Q: What surface does this binder cover? The target is a bacterial DUF2147 domain-containing protein, and the design is a 63-residue minibinder.

Target sequence: MNKNTLLYILLLAPVWAFGQSGITGTWKTIDDETGEAKSIVDIYERNGNFYGKIVKLFRNPGQDPDPICGECPEDDPRYNKKVIGMEIIKDMKREGDKLVGGTVLKPDEGKIYNCKIWIEDGKLKVRGYWGFFYRTQTWLRVE

Starting binder: QSEEEVKQELIEKMMQYLSMQMNLSPKTYAELYEQAKEKVAKINVEEARALLEIVKAKIKAQQ

Structure prediction before any mutation:
Amino acid sequence: MNKNTLLYILLLAPVWAFGQSGITGTWKTIDDETGEAKSIVDIYERNGNFYGKIVKLFRNPGQDPDPICGECPEDDPRYNKKVIGMEIIKDMKREGDKLVGGTVLKPDEGKIYNCKIWIEDGKLKVRGYWGFFYRTQTWLRVE
Amino acid sequence: QSEEEVKQELIEKMMQYLSMQMNLSPKTYAELYEQAKEKVAKINVEEARALLEIVKAKIKAQQ
Repeated sequence: MNKNTLLYILLLAPVWAFGQSGITGTWKTIDDETGEAKSIVDIYERNGNFYGKIVKLFRNPGQDPDPICGECPEDDPRYNKKVIGMEIIKDMKREGDKLVGGTVLKPDEGKIYNCKIWIEDGKLKVRGYWGFFYRTQTWLRVE
Repeated sequence: QSEEEVKQELIEKMMQYLSMQMNLSPKTYAELYEQAKEKVAKINVEEARALLEIVKAKIKAQQ
């Protein structure tokens, strides 16, 4: 086996592991009230749990282009940290084809919700709970 | 006071408390109201009275 063939095989394997996973990857978040794109979130696995980090914000004219989470709980490590780069989805665990048991933070509200995440018709459903109340957002995969 | 009246008051107080916690568009308010109705329909009147007192206390603590 020549080194070009071996290199080709090694380069293919990591792409398949990342790009074919249902929930992991890059997602455009959609505000469930306005239907507008709000951010780009990267979802990834770390030590058997799943996390989501804001990598881009879509801001309106006159808004702070690089905000902090001033509304975050003061005892949360994310308090007063930059929203771009922030892990807003934390500690999600796989249960079948869903992620459960973790939380999602809405940085503009400073509210932390219990979270469920799943794929439906190629779109990401992100459901945040506050007690027994819930709201579900539909996020779109970034191609 | 009927079970229906207790449950309706509970729904209304739950929605009052939510409105104090966050800005609700008319669309979101309607969606959460339907969720409140569905949840309250599944509990008995004793549970509804207990939850009503909890929600009233949370409202009072915010005022």

A: It covers an aromatic patch: the target's Trp130, Phe133 and Tyr134 on strands and Phe132 in a loop, with Glu33 and Arg135 nearby. Binder helix 1 lies against Trp130 and both phenylalanines, while helix 2 runs along Phe132 to Arg135 and hydrogen bonds to Glu33. All structures and outcomes here come from computed assessments of the interface, not from measurements.

Q: What does K39A, in binder helix 2, do?

A: It is predicted to boost binding, and the change is kept. Alanine rests against the target's Phe132, as lysine does. Elsewhere in the binder, Met14 leaves Phe133, but helix 3 joins in, with Leu51 on Phe132 and Lys58 and Ile59 on Trp130. That broader coverage may explain the gain.

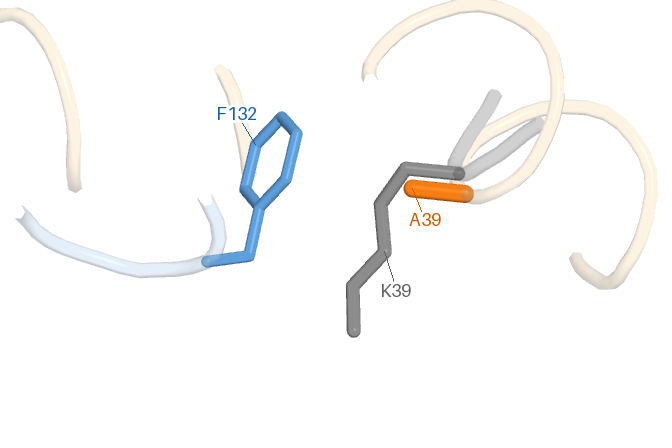
K39A beside the target's Phe132, with the old side chain gray, the new one orange and the target blue. Only one of the repeated predictions is pictured each time, with dashes for its possible hydrogen bonds; the text counts only contacts that most of the models share.

Q: What about M14F in helix 1, with S25N in the following loop?

A: Computed binding goes down sharply, so neither is kept. Phenylalanine adds the target's Phe133 to methionine's contact with Phe132, and asparagine preserves serine's hydrogen bond to the target's Glu33. However, the binder's Lys27 and Thr28 lose their hydrogen bonds to the target's Asp32 backbone and Glu33, and its Leu51 leaves Phe132. Either change could be responsible.

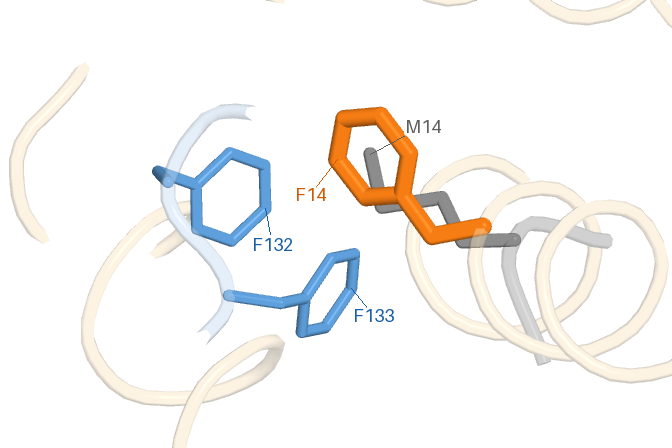
M14F with the target's Phe132 and Phe133.

Q: And Q35I in helix 2, with K58L in helix 3?

A: This candidate is far less likely to bind, by the model, and is dropped. In the best design so far, Gln35 hydrogen bonds to the backbone of the target's Tyr134, and Lys58 lies against Trp130. An isoleucine side chain cannot make that bond, but the candidate cannot be placed reliably, so the cause is uncertain.

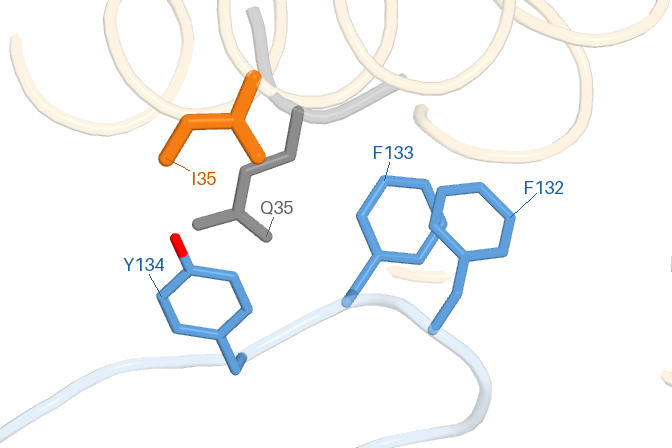
Q35I laid onto the earlier design's pose, near the target's Phe132, Phe133 and Tyr134.

Q: How does Q62V, near the end of helix 3, fare?

A: Predicted binding is greatly reduced, and Gln62 stays. Glutamine only grazes the target's Lys111 and Trp130, and valine finds no lasting partner. The binder's Leu51, Lys58 and Ile59 also lose their contacts, while its Met14 and Tyr17 gain some, suggesting a shift away from helix 3.

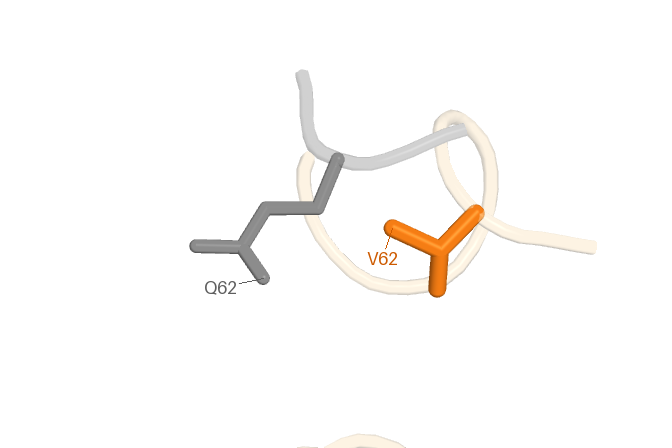
Q62V with the old binder laid onto the new pose and no target residue close enough to draw.

Q: What happens with L32F in helix 2 and I59L in helix 3?

A: The pair is predicted to be very harmful and is set aside. Leu32 touches the target's Phe133, whereas phenylalanine also reaches Trp130, Tyr134 and Arg135. Yet leucine at 59 loses isoleucine's contact with Trp130, and the binder's Lys27, Leu51 and Lys58 lose contacts too. A richer local fit can accompany a poorer interface overall.

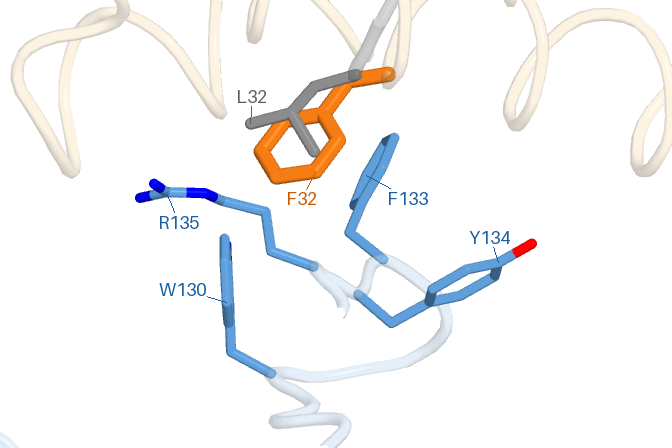
L32F among the target's Trp130, Phe133, Tyr134 and Arg135.

Q: What does K58M do by itself?

A: It is predicted to diminish binding greatly, so lysine remains. Lys58 lies against the target's Trp130, while methionine makes no consistent contact, and the binder's Ile59 leaves that ring too. Lysine offers an aromatic ring both a hydrocarbon stem and a positive charge, which may be why a neutral chain of similar length does not substitute.

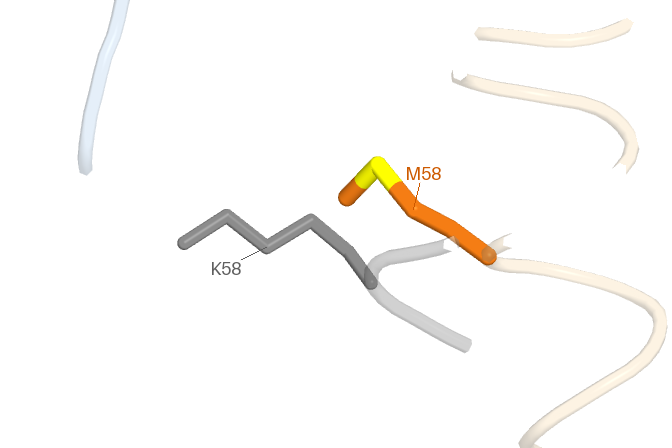
K58M with the old binder laid onto the new pose and no target residue within drawing range.

Q: And L18Y, in helix 1?

A: Computed binding falls steeply, and the change is rejected. Tyrosine touches the target's Trp130 and Phe133, just as leucine does, but the binder's Leu51, Lys58 and Ile59 lose their hold. The larger ring may keep helix 3 from settling on the patch.

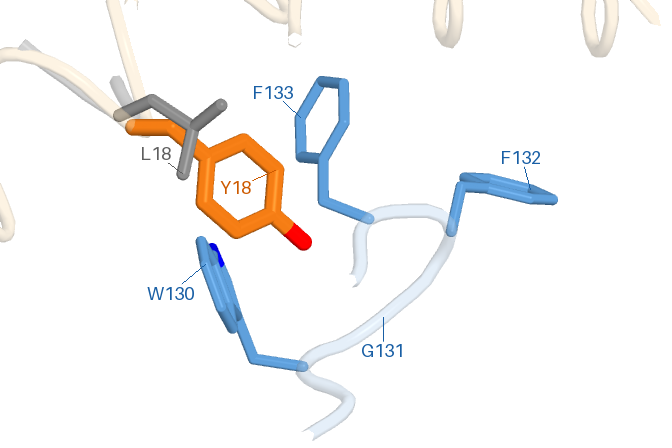
L18Y beside the target's Trp130, Gly131, Phe132 and Phe133.

Q: What comes of A36I, in helix 2?

A: By the model, binding becomes much less likely, so Ala36 stays. Its methyl group sits against the target's Phe132 and Phe133, and with isoleucine no dependable arrangement of the complex emerges. There is probably too little room for a branched side chain.

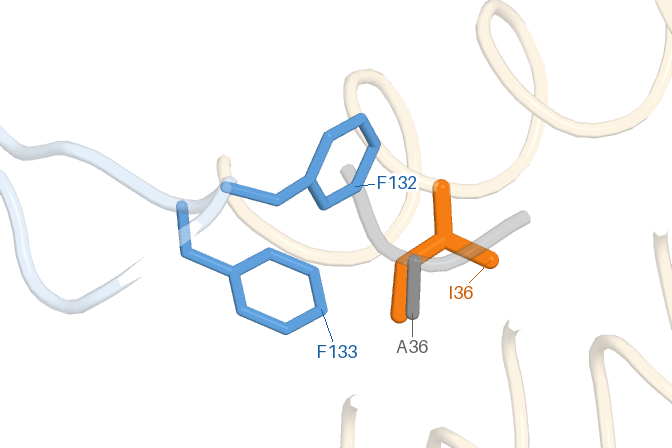
A36I with the target's Phe132 and Phe133.

Q: How about L32Q together with A36G?

A: Predicted binding is sharply reduced, and both are discarded. Leu32 and Ala36 share the target's Phe133, with Ala36 also touching Phe132. Making one polar and removing the other's side chain plausibly strips hydrophobic cover from these rings, though the candidate's placement is too uncertain to show it.

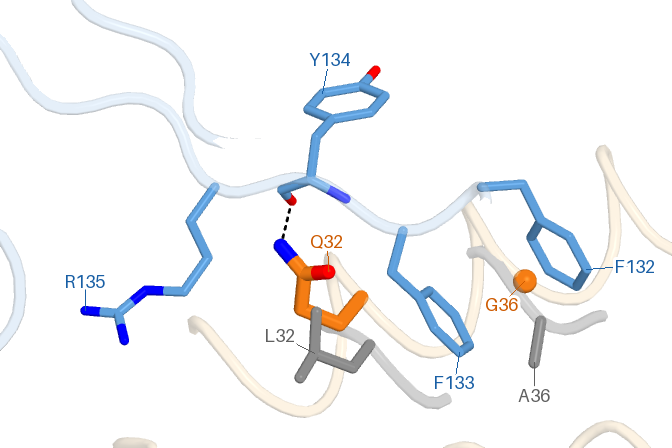
L32Q and A36G near the target's Phe132, Phe133, Tyr134 and Arg135.

Q: What of M15Y in helix 1, with S25K in the loop?

A: Together they are predicted to be strongly harmful, and neither carries forward. Met15 rests on the target's Phe133, and Ser25 hydrogen bonds to its Glu33. Lysine might seem a natural partner for glutamate, but there is no trustworthy structure to show such a pairing or tell which change hurts.

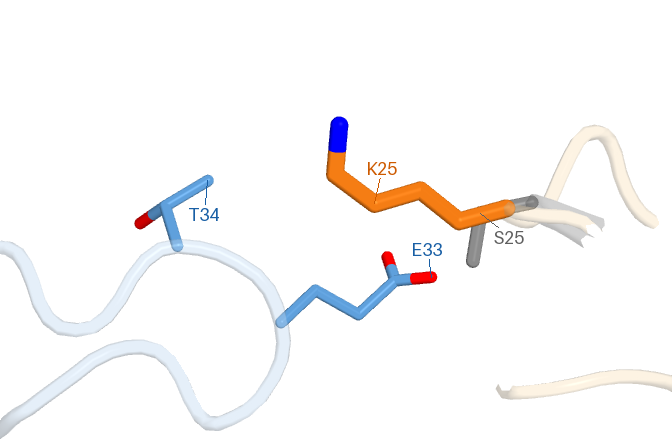
S25K near the target's Glu33 and Thr34.

Q: And Q21A, in helix 1, paired with L32F?

A: Computed binding drops a long way, so the best design so far still carries only K39A. Alanine settles on the target's Trp130, which glutamine only brushes, and phenylalanine adds Arg135 to leucine's contact with Phe133. The binder's Leu51, Lys58 and Ile59 disengage. Both L32F candidates lose helix 3 contacts, which casts suspicion on that change without isolating it.

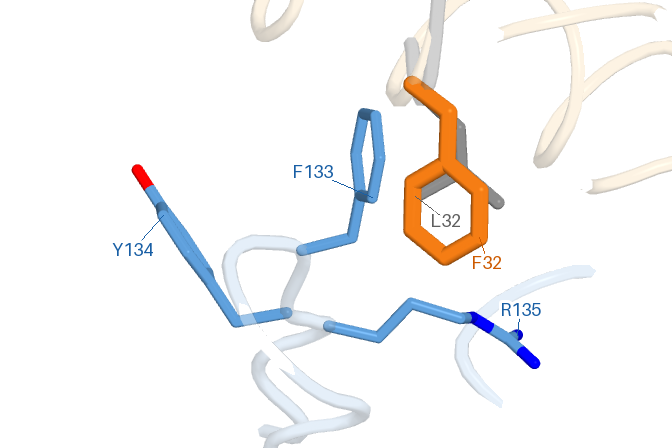
L32F with the target's Phe133, Tyr134 and Arg135.

Q: What about Q21V with A39K, which restores the starting lysine?

A: Predicted binding is improved, making this the best design so far. Valine brushes the target's Lys111, where glutamine brushes both Lys111 and Trp130, and position 39 stays on Phe132. These contacts do not explain the gain, but alanine at 39 is evidently dispensable with Val21 present.

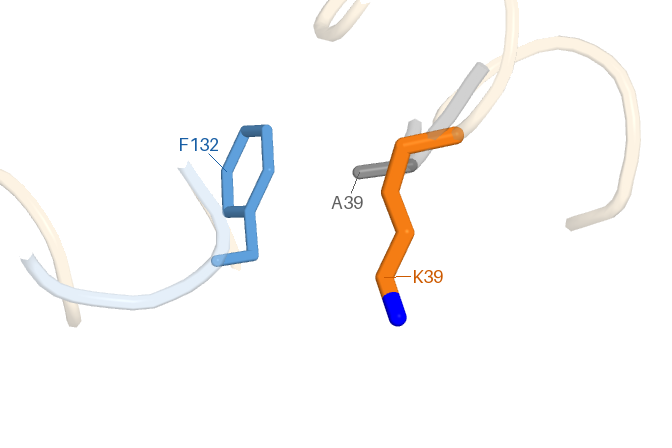
A39K beside the target's Phe132.

Q: From there, what do L18A and the loop change M22L do?

A: They are predicted to diminish binding severely and are not adopted. Alanine keeps Leu18's contact with the target's Phe133 but loses Trp130, while position 22 touches Trp130 either way. The binder's Tyr17 and Val21 move onto that ring as its Val55 and Lys58 leave. Shortening residue 18 may undermine the packing there.

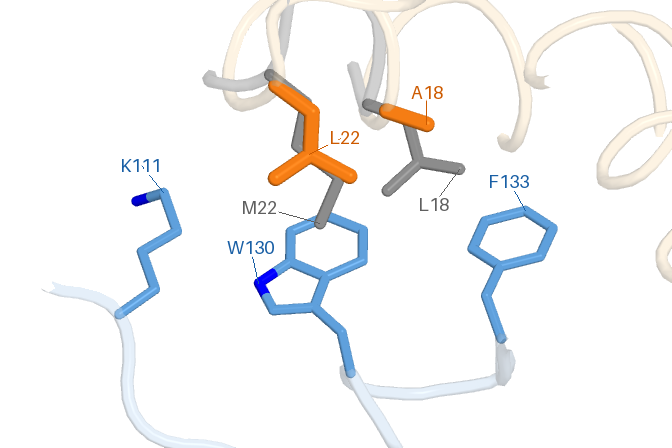
L18A and M22L with the target's Lys111, Trp130 and Phe133.

Q: And L18Y combined with K27N, in helix 2?

A: The model makes this candidate far less likely to bind, and it is dropped. Leu18 bridges the target's Trp130 and Phe133, and Lys27 hydrogen bonds to the backbone of the target's Asp32. The new residues cannot be located with confidence. Since L18Y alone fares badly in an earlier candidate, it may account for this result too.

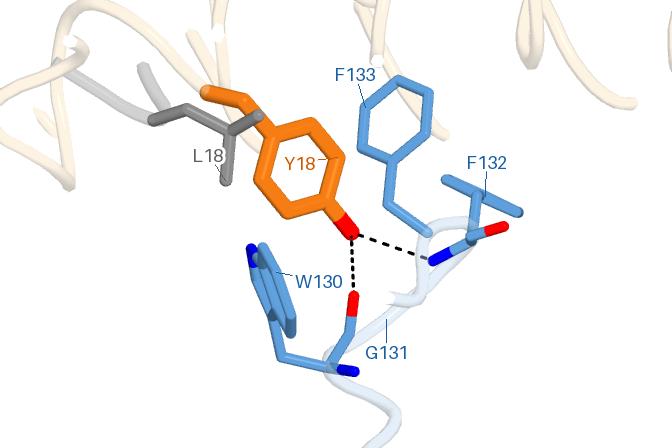
L18Y near the target's Trp130, Gly131, Phe132 and Phe133.

Q: How does M22L fare with I59V?

A: Computed binding goes up, and both changes join Q21V in the best design so far. Leucine gives up methionine's contact with the target's Trp130 and just skims Tyr113. Valine at 59 stays on Trp130, and the binder's Val21 now meets it too. The ring may fit better this way, though neither change can take the credit alone.

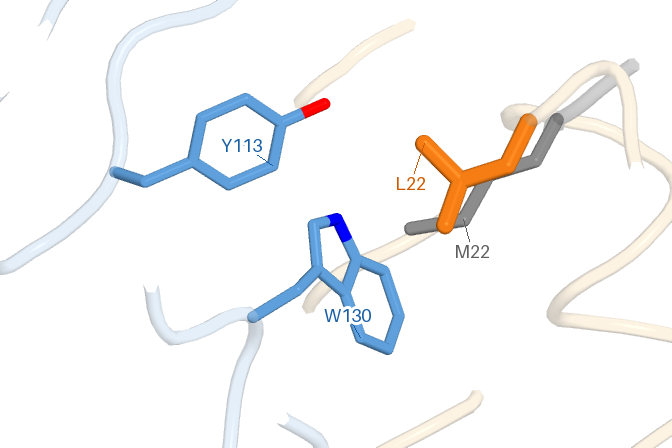
M22L with the target's Tyr113 and Trp130.

Q: What about K39L and K58L together?

A: Predicted binding is reduced, so both lysines stay. Leucine at 39 only grazes the target's Phe132, on which lysine rests, and leucine at 58 holds Trp130 but loses Gly131. The binder's Ile54 gains Phe132, while its Met14 and Ala36 lose that ring and Met15 loses Phe133. Greasier side chains do not automatically suit an aromatic surface.

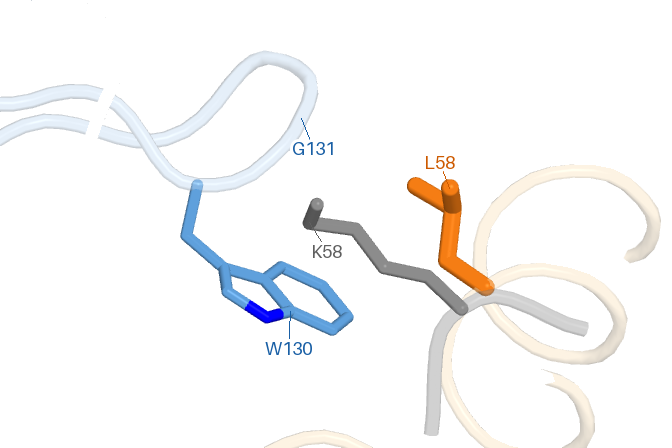
K58L beside the target's Trp130 and Gly131.

Q: What happens with Q35E and A36M?

A: This pair is predicted to be highly harmful and is left behind. Gln35 bonds to the backbone of the target's Tyr134, and Ala36 nestles against Phe132 and Phe133, but the candidate has no convincing bound position. Glutamate lacks glutamine's hydrogen bond donor, and methionine may crowd the rings; either could be the cause.

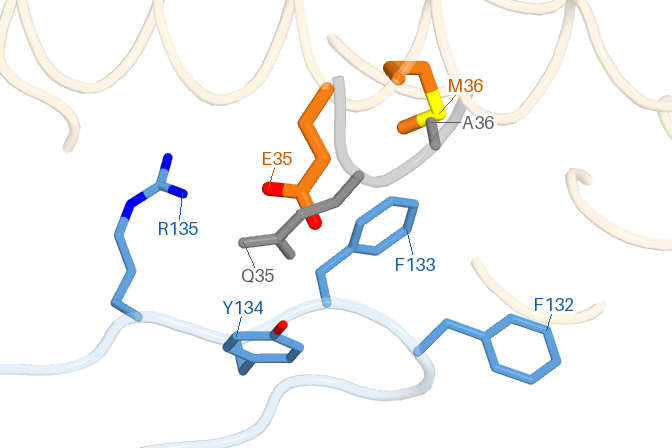
Q35E and A36M near the target's Phe132, Phe133, Tyr134 and Arg135.

Q: And T28Y in helix 2, with K58H?

A: Computed binding goes down, and neither is retained. Thr28 hydrogen bonds to the target's Glu33 and touches Arg135; tyrosine bonds instead to the target's Asp32 and Arg135 and touches all three. Histidine preserves lysine's contacts with Trp130 and Gly131. However, the binder's Met15, Ala36 and Val55 lose aromatic contacts, which may outweigh the new polar ones.

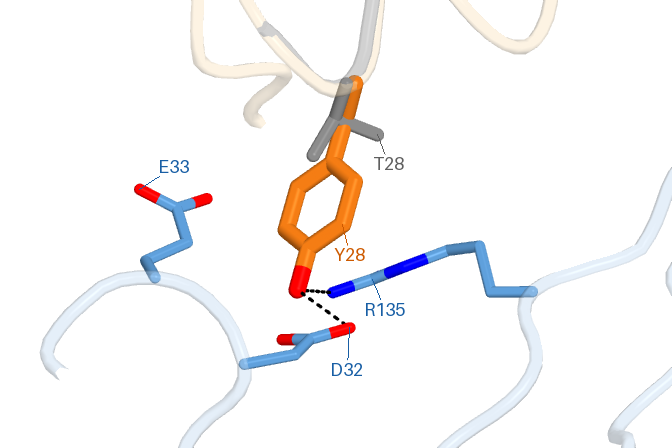
T28Y among the target's Asp32, Glu33 and Arg135.

Q: What does L51V, in helix 3, do?

A: Predicted binding is essentially unchanged, and Leu51 stays. Both side chains reach the target's Phe132, so the shorter one seems adequate, even though the binder's Ala36 loses touch with that ring.

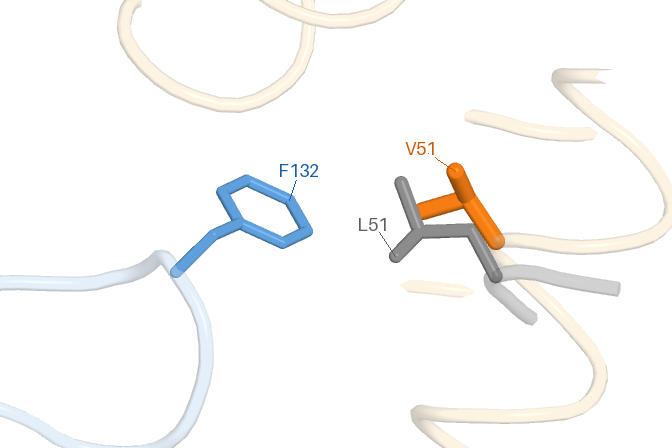
L51V beside the target's Phe132.

Q: Which design comes out best overall?

A: The one carrying Q21V, M22L and I59V, with Lys39 restored. Its predicted binding is far better than the starting design's, and its interface is modelled with confidence.

Final binder: QSEEEVKQELIEKMMQYLSMVLNLSPKTYAELYEQAKEKVAKINVEEARALLEIVKAKVKAQQ

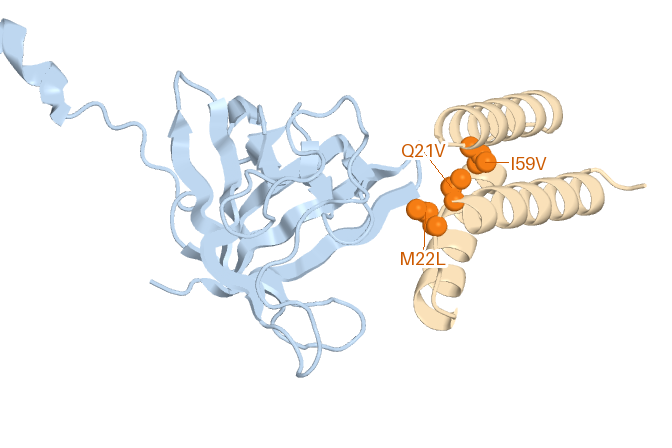
The final complex, with the target pale blue, the binder pale orange and side chains that differ from the start as orange spheres.

Q: So what does this target want from a binder?

A: The predictions favor wrapping its aromatic patch with all three helices. The target's Trp130 is met by the binder's Leu18, Val21, Val55, Lys58, Val59 and Gln62, which also hydrogen bonds to it. The target's Phe132 and Phe133 are covered by the binder's Met14, Met15, Leu18, Leu32, Ala36, Lys39 and Leu51. Polar side chains serve the edge: the binder's Ser25 and Thr28 bond to the target's Glu33, and its Gln35 to the backbone of Tyr134.

On the binder, they favor leucine at 18 and 32, a small alanine at 36, lysine at 58, glutamine at 35 and 62, and valines at 21 and 59 alongside Leu22. Position 51 accepts leucine or valine. They disfavor tyrosine at 18, isoleucine at 36, methionine at 58 and valine at 62, each a single change. Every candidate that adds an aromatic ring also fares worse, though mostly with a second change present. Above all, they argue against gaining a local contact at the cost of helix 3's hold on the target.